User: The target is a helix-turn-helix protein from an unclassified Candidatus Kentron: MIPHVLRLTGCPPPKKPLQPARNTHPIVRRIFLEANEMGWTRRRLAYEMNVDTRTIRRWERGEGLMPRIDQVAGILERMGLSLGVEDA

The starting binder is a nanobody: QVQLQESGGGLVQAGGSLRLSCAASGSISSINTRGWYRQAPGKLRELVAAILSLGILLYADSVKGRFTISRDNAKNTVYLQMNSLKAEDTAVYYCNALRRQNHIPQDYWGQGTQVTVSS

This is the structural model for those sequences.
């Protein structure tokens, strides 16, 4: 459960929101949290990332290979987000 | 626990600038992500900008090039410099912090600061 995040779609939150393990890389965890904000199911996220739902579950648990950088950039773009690098 | 205190909101004319600040205090050593969200009446809450560990930044496409997130680690403060403000930027802005070291997710939120952009 995401105790301090409000759903903004006017729909009740999904019964089983995505719950990335706390050892998951921060950008992967942010993707899952943003999917929850958008009301996306695990199936919807898998569709948008063009992977199997089992792959999403592995990433959610912090298991197996990390997503490739092109997969990360692609899903962020679909969420209306852009990557940058902090100035030194 | 973690306390977040926002400041710097207010009323500004379109085309103007504001700088928001979010000072963090308390048990902050395990915080790995700081960010800003906003919510306008009748609209979805959206991520505006975030700093991840290792200096990776995220920006909403609607603010890219106009807003800049930055931090001052010595002051445990994150800033949002907002330039070229538009009426569509009118919202309550919340700062957010994520802790990574617990198996129970811990999000921390400020109380919000109003930004109003007049035409």

Where does it sit?

Model: It covers a target helix bearing R29, R30, L33, E34 and E37, a strand from L81 to V85 followed by E86, and the loop at P20 to R22. Its CDR2 pairs with that strand, backbone to backbone. Numbering is sequential along each chain, not an antibody scheme. All structures and binding outcomes here are computed predictions, not measurements.

User: What does S53A/L58R do to the nanobody?

Model: In CDR2, S53 grazes target P26, while L58 packs against I27, R30, L76 and L83. The design is predicted to bind more weakly, with no reliable pose. A charge may suit that largely hydrophobic patch poorly, though the mutations aren't separated.

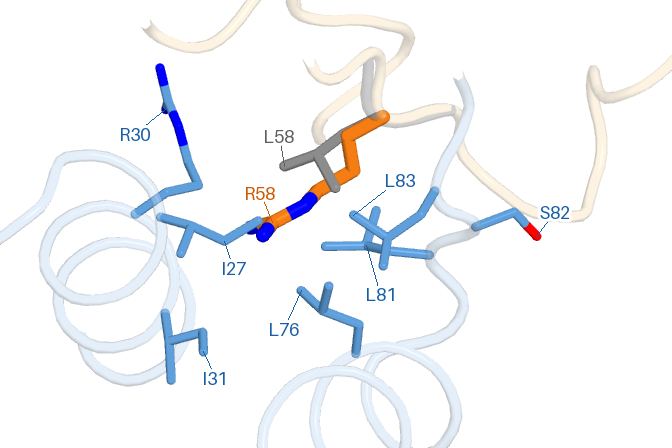
L58R laid onto the earlier pose near target I27, R30, L76 and L83, with the old side chain gray, the new orange and target residues blue. Only one of the repeated predictions is pictured each time, with dashes for its possible hydrogen bonds; the text counts only contacts that most of the models share.

User: And N32D, in CDR1?

Model: N32 has no steady contact with the target. The mutation is expected to enhance affinity greatly and sets the new baseline. D32 forms a salt bridge with target R29, and neighboring T33 gains hydrogen bonds to target R30. An acid apparently complements these arginines.

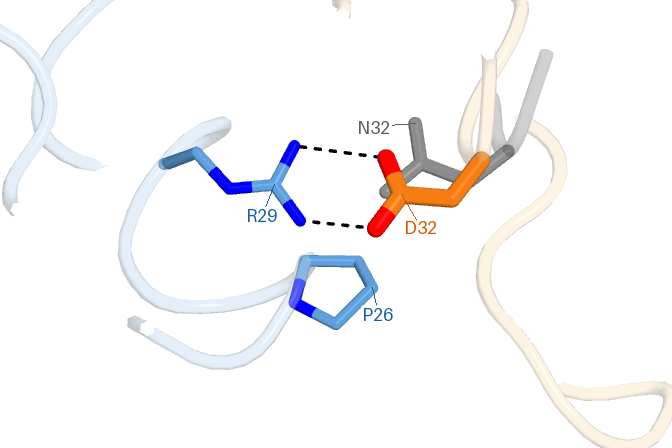
N32D beside target P26 and R29.

User: What about D32Y/L58S?

Model: D32 pairs with target R29, and L58 fills its hydrophobic patch. The predicted effect is strongly negative, and no dependable pose emerges. Losing the charge, the packing or both could be responsible.

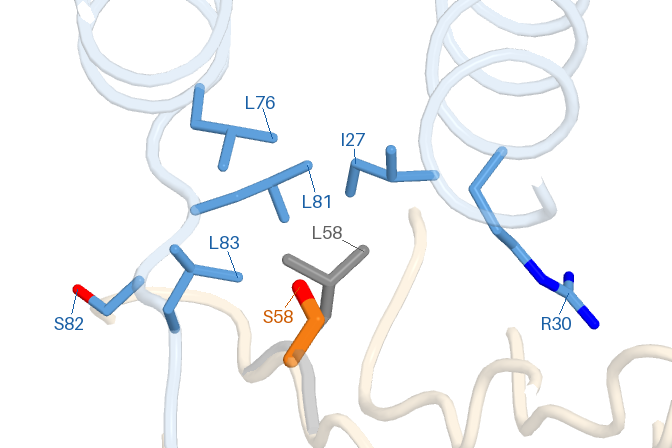
L58S laid onto the earlier pose near target I27, R30, L76 and L83.

User: How does G35R fare?

Model: G35, in CDR1, only brushes target R30. This is expected to be a much weaker binder. Its placement is uncertain, but an arginine would plausibly crowd and repel R30.

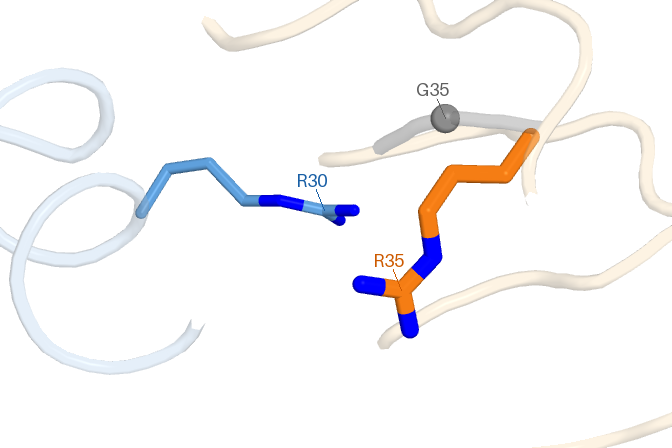
G35R beside target R30.

User: And L57A/Y59N/L98F?

Model: L57 and Y59 make backbone hydrogen bonds to target G84 and S82, with L57 also lying across G84 to E86. L98, in CDR3, contacts target R29, R30 and L33. The design is far inferior by the score. The backbone bonds survive, but A57 loses its packing and F98 keeps only L33, suggesting that strand pairing alone is not enough.

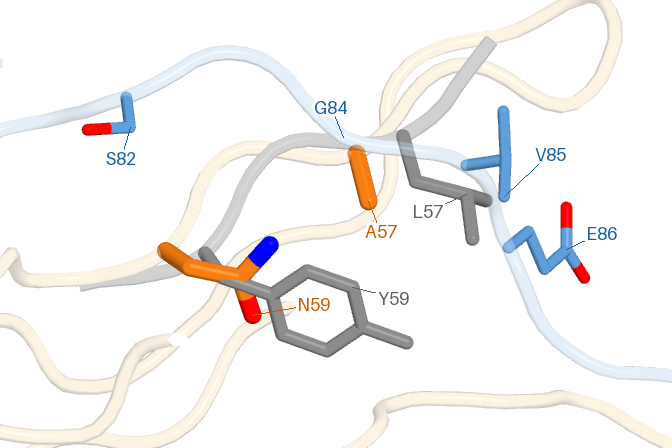
L57A/Y59N along target S82, G84, V85 and E86.

User: What happens with D32F/L58S?

Model: Again, this replaces the partner of target R29 and the leucine against L76 and L83. It is predicted to bind much more weakly, without a trustworthy pose. As with D32Y/L58S, the two losses can't be told apart.

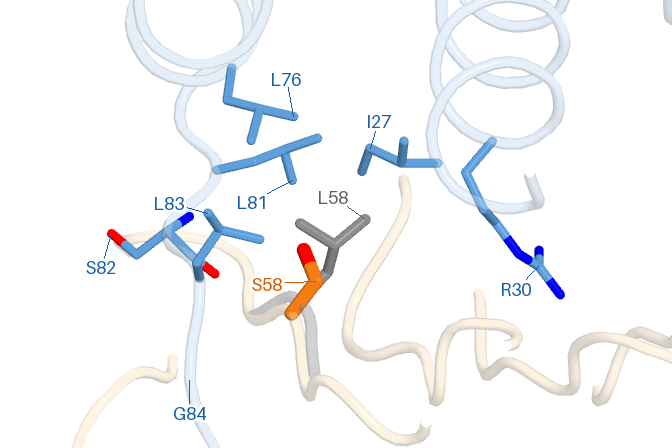
L58S laid onto the earlier pose near target I27, R30, L76 and L83.

User: Y59F on its own?

Model: Y59 bonds to target S82 through its backbone. Removing the hydroxyl is expected to reduce affinity. That bond remains, while binder L98 and W109 lose contact with target L33 and E37. The contacts don't reveal why the hydroxyl matters.

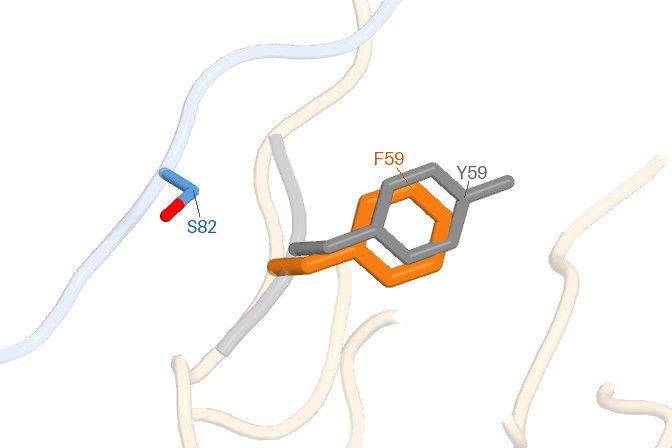
Y59F beside target S82.

User: What about P105A/D107R, in CDR3?

Model: P105 has no stable contact, and D107 barely reaches target L33. The design is predicted to bind more tightly and becomes the baseline. The pose shifts, and R107 packs against target L33 and forms a salt bridge with E37, despite lying near R30. A105 makes no steady contact, so the charge reversal is the likelier cause, though it isn't isolated.

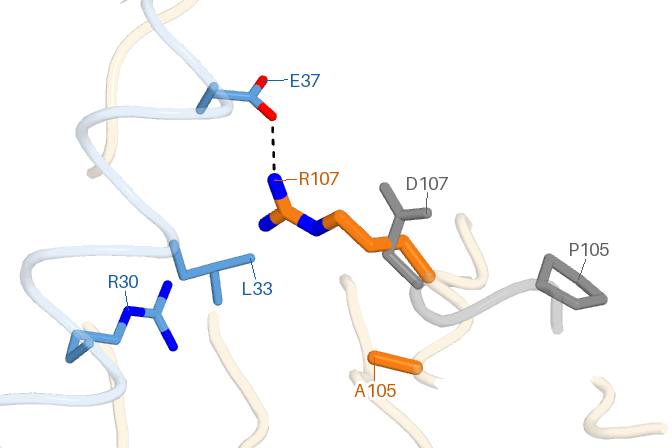
P105A/D107R near target R30, L33 and E37, with the old binder laid onto the new pose.

User: And Y59N/R100L?

Model: Y59 pairs with target S82. R100, in CDR3, hydrogen-bonds to the target's P20 backbone, rests on R22 and lies near the like-charged R29. The predicted effect is negative. N59 keeps its pairing, and L100 contacts R22 and R29 but lacks the P20 bond. That loss or the missing tyrosine may outweigh any relief from repulsion.

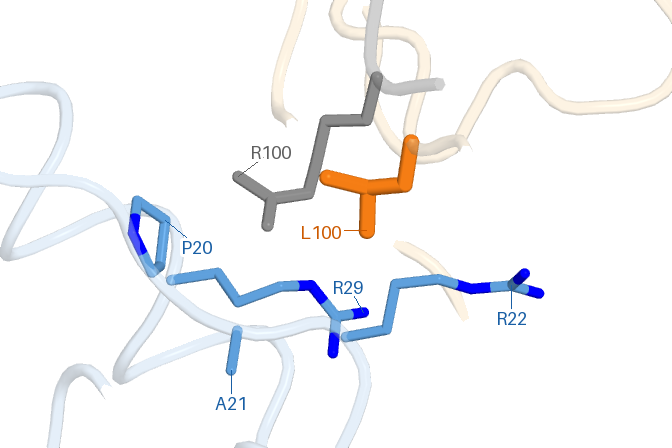
R100L near target P20, A21, R22 and R29.

User: What does T33A do?

Model: Binder T33 hydrogen-bonds to target R30. The design is expected to be a weaker binder. Alanine hardly touches R30, so the hydroxyl's bond seems useful in this baseline.

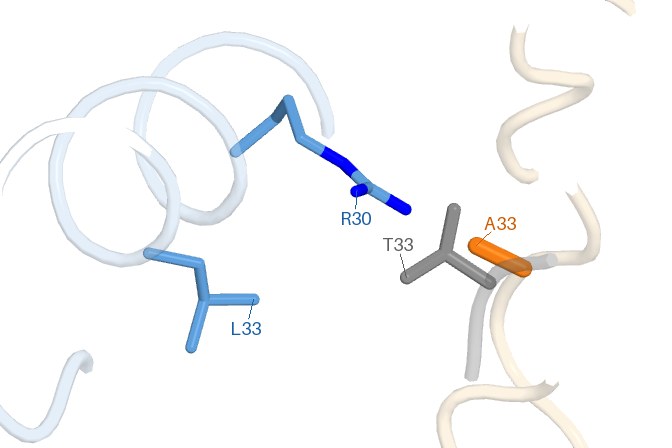
T33A near target R30 and L33.

User: How about L52T/L57K?

Model: L52, in CDR2, packs against target P26, I27 and R30, and L57 covers G84 to E86. Predicted affinity falls sharply. T52 retains only P26, while K57 keeps the leucine's contacts. Lost contact with R30 may contribute, but lysine could also be a poorer cover for the strand.

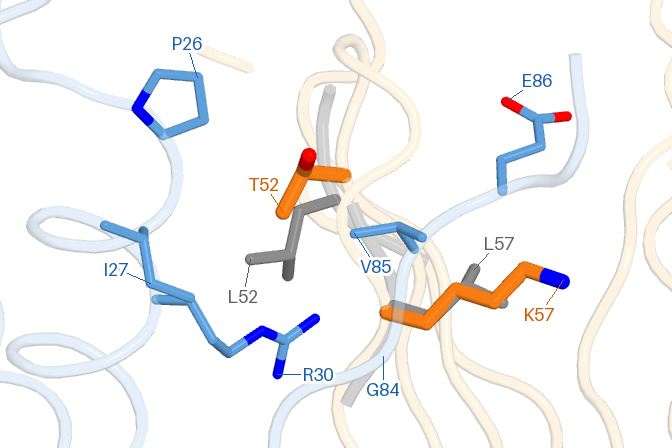
L52T/L57K near target P26, I27, R30 and G84 to E86.

User: And L52F/L57N?

Model: The same leucines change, one against the target helix and one against its strand. This is expected to be a far weaker binder. F52 keeps the same partners, but N57 loses target V85 and the pose moves. Each design replacing L57 so far scores much lower, although none changes it alone.

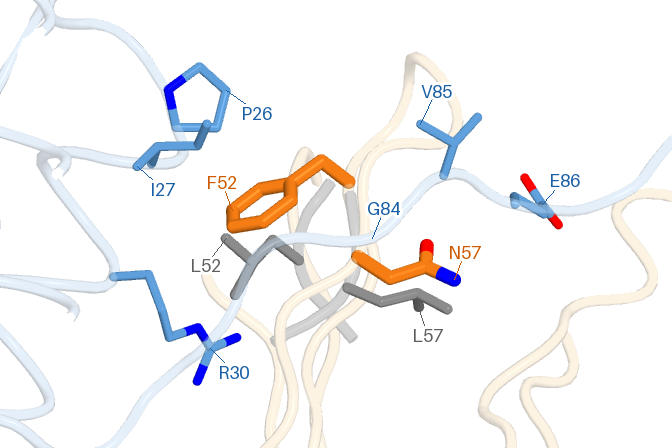
L52F/L57N near target P26, I27, R30 and G84 to E86.

User: What about L52D/L54Q/R100Y?

Model: L52 contacts target P26, I27 and R30, L54 rests on P26, and R100 bonds to P20 close to R29. The design is superior by the score and is carried forward as the baseline. D52 forms a salt bridge with target R30, and Q54 only skims P26. Y100 keeps the P20 backbone bond and packs against A21, R22 and R29. Adding an acid and removing an arginine probably suits this basic surface, though no mutation can be credited individually.

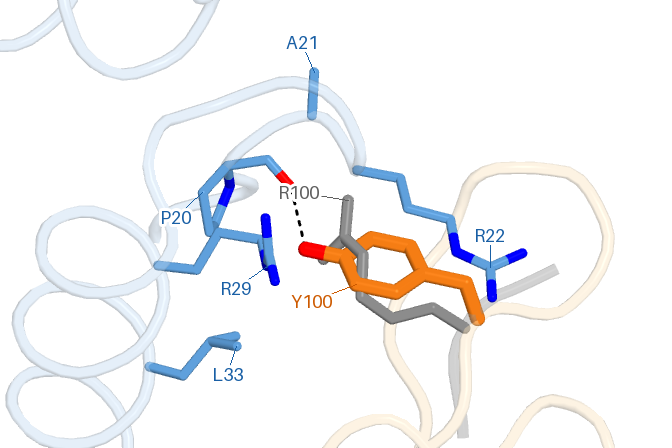
R100Y near target P20, A21, R22 and R29.

User: And N102G/H103D?

Model: Neither CDR3 residue touches the target steadily. Predicted affinity is about the same, so the baseline stays. D103 contacts target A21 and hydrogen-bonds to the R22 backbone, while G102 grazes R22. These new loop contacts seem to bring little net gain.

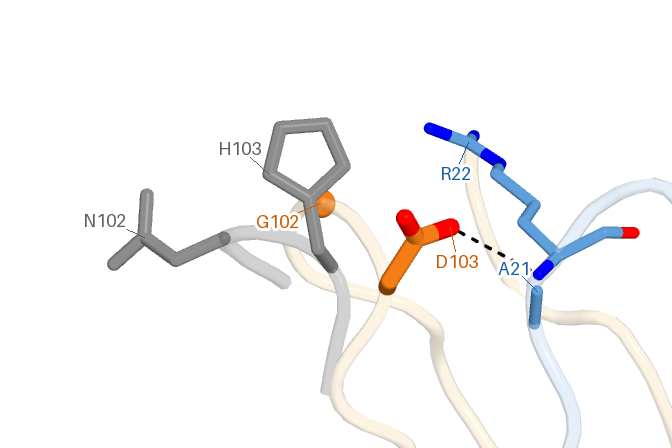
N102G/H103D beside target A21 and R22.

User: What does T33Q/R107K do?

Model: T33 now packs against target R30. R107 forms salt bridges with target E34 and E37 and bonds to the L33 backbone. The design is predicted to bind far more weakly. The pose shifts, Q33 hydrogen-bonds to R30, and K107 keeps only the E37 bridge. Lysine probably cannot match arginine's branched, multi-point bonding, though the larger Q33 may contribute.

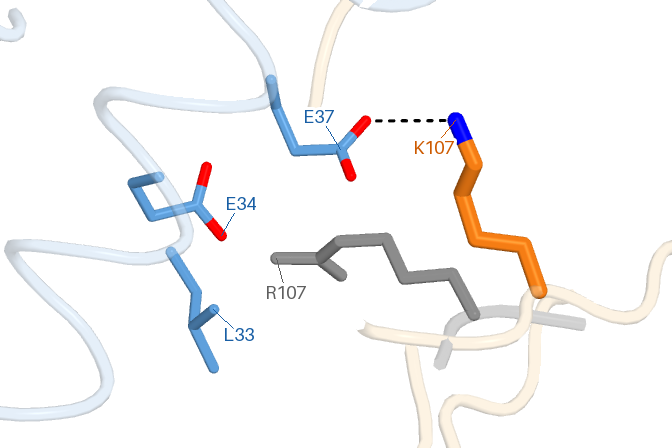
R107K near target L33, E34 and E37.

User: And T33A/N102G/H103D?

Model: T33 lies against target R30, and the other two have no steady partners. The predicted effect is neutral, leaving the baseline in place. A33 still packs against R30, and D103 again reaches target A21 and R22. Unlike before, T33 has no hydrogen bond to lose, perhaps because D52 now engages R30.

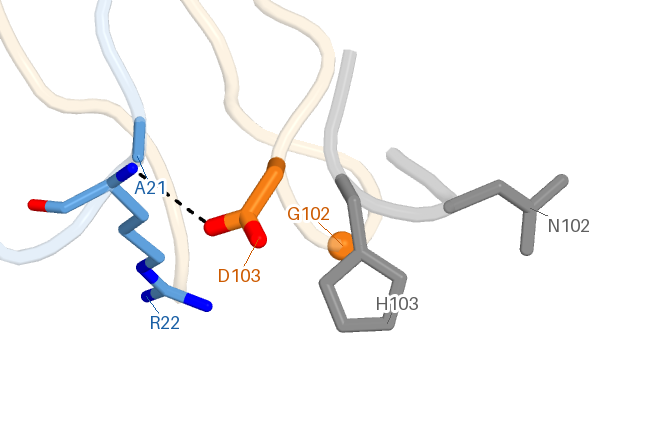
N102G/H103D beside target A21 and R22.

User: What about A105L?

Model: A105 just touches target L33. The mutation is expected to reduce affinity substantially. L105 packs against target P20 and L33, but binder R107 loses its bond to the L33 backbone. The added bulk may disturb a more valuable interaction.

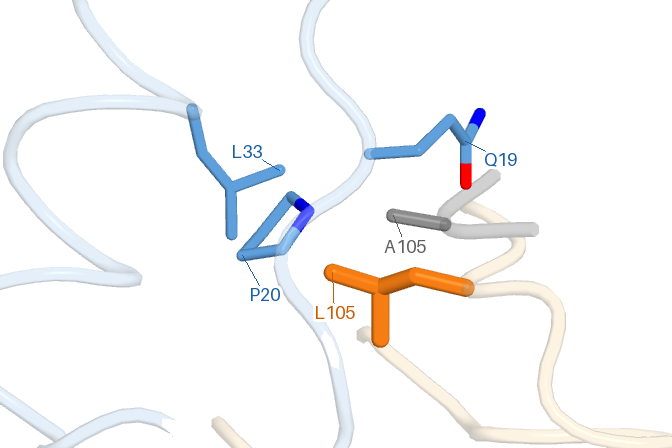
A105L near target Q19, P20 and L33.

User: Which design is best overall, and what does this target want?

Model: The best carries N32D/L52D/L54Q/R100Y/P105A/D107R and is predicted to bind far more tightly than the start, with a confidently modelled interface: QVQLQESGGGLVQAGGSLRLSCAASGSISSIDTRGWYRQAPGKLRELVAAIDSQGILLYADSVKGRFTISRDNAKNTVYLQMNSLKAEDTAVYYCNALRYQNHIAQRYWGQGTQVTVSS

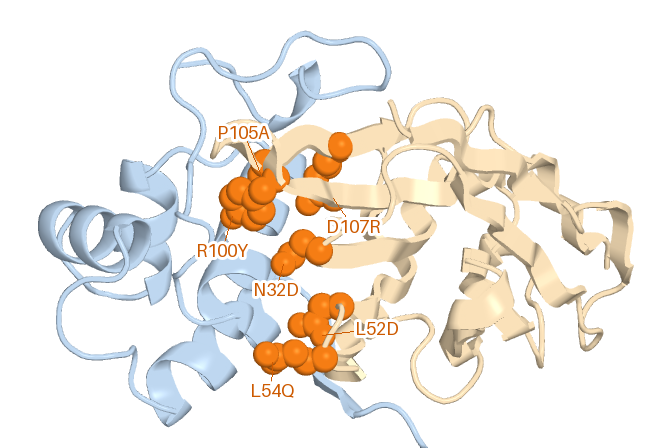
The final complex, with the target pale blue, the binder pale orange and side chains that differ from the start as orange spheres.

The predictions favor matching charges along the target helix: acids at binder 32 and 52 for R29 and R30, and arginine at 107 for E34 and E37. N32D has the clearest support, since it appears alone. Tyrosine at 100 fits the target's P20 to R22 loop.

Along the target strand, they favor preserving CDR2's backbone pairing and keeping Y59 and, on the evidence of combined mutations, the leucines at 57 and 58. They disfavor arginine at binder 35, leucine at 105 and, less certainly, lysine at 107 or polar residues at 58. Extra contacts alone do not ensure tighter predicted binding.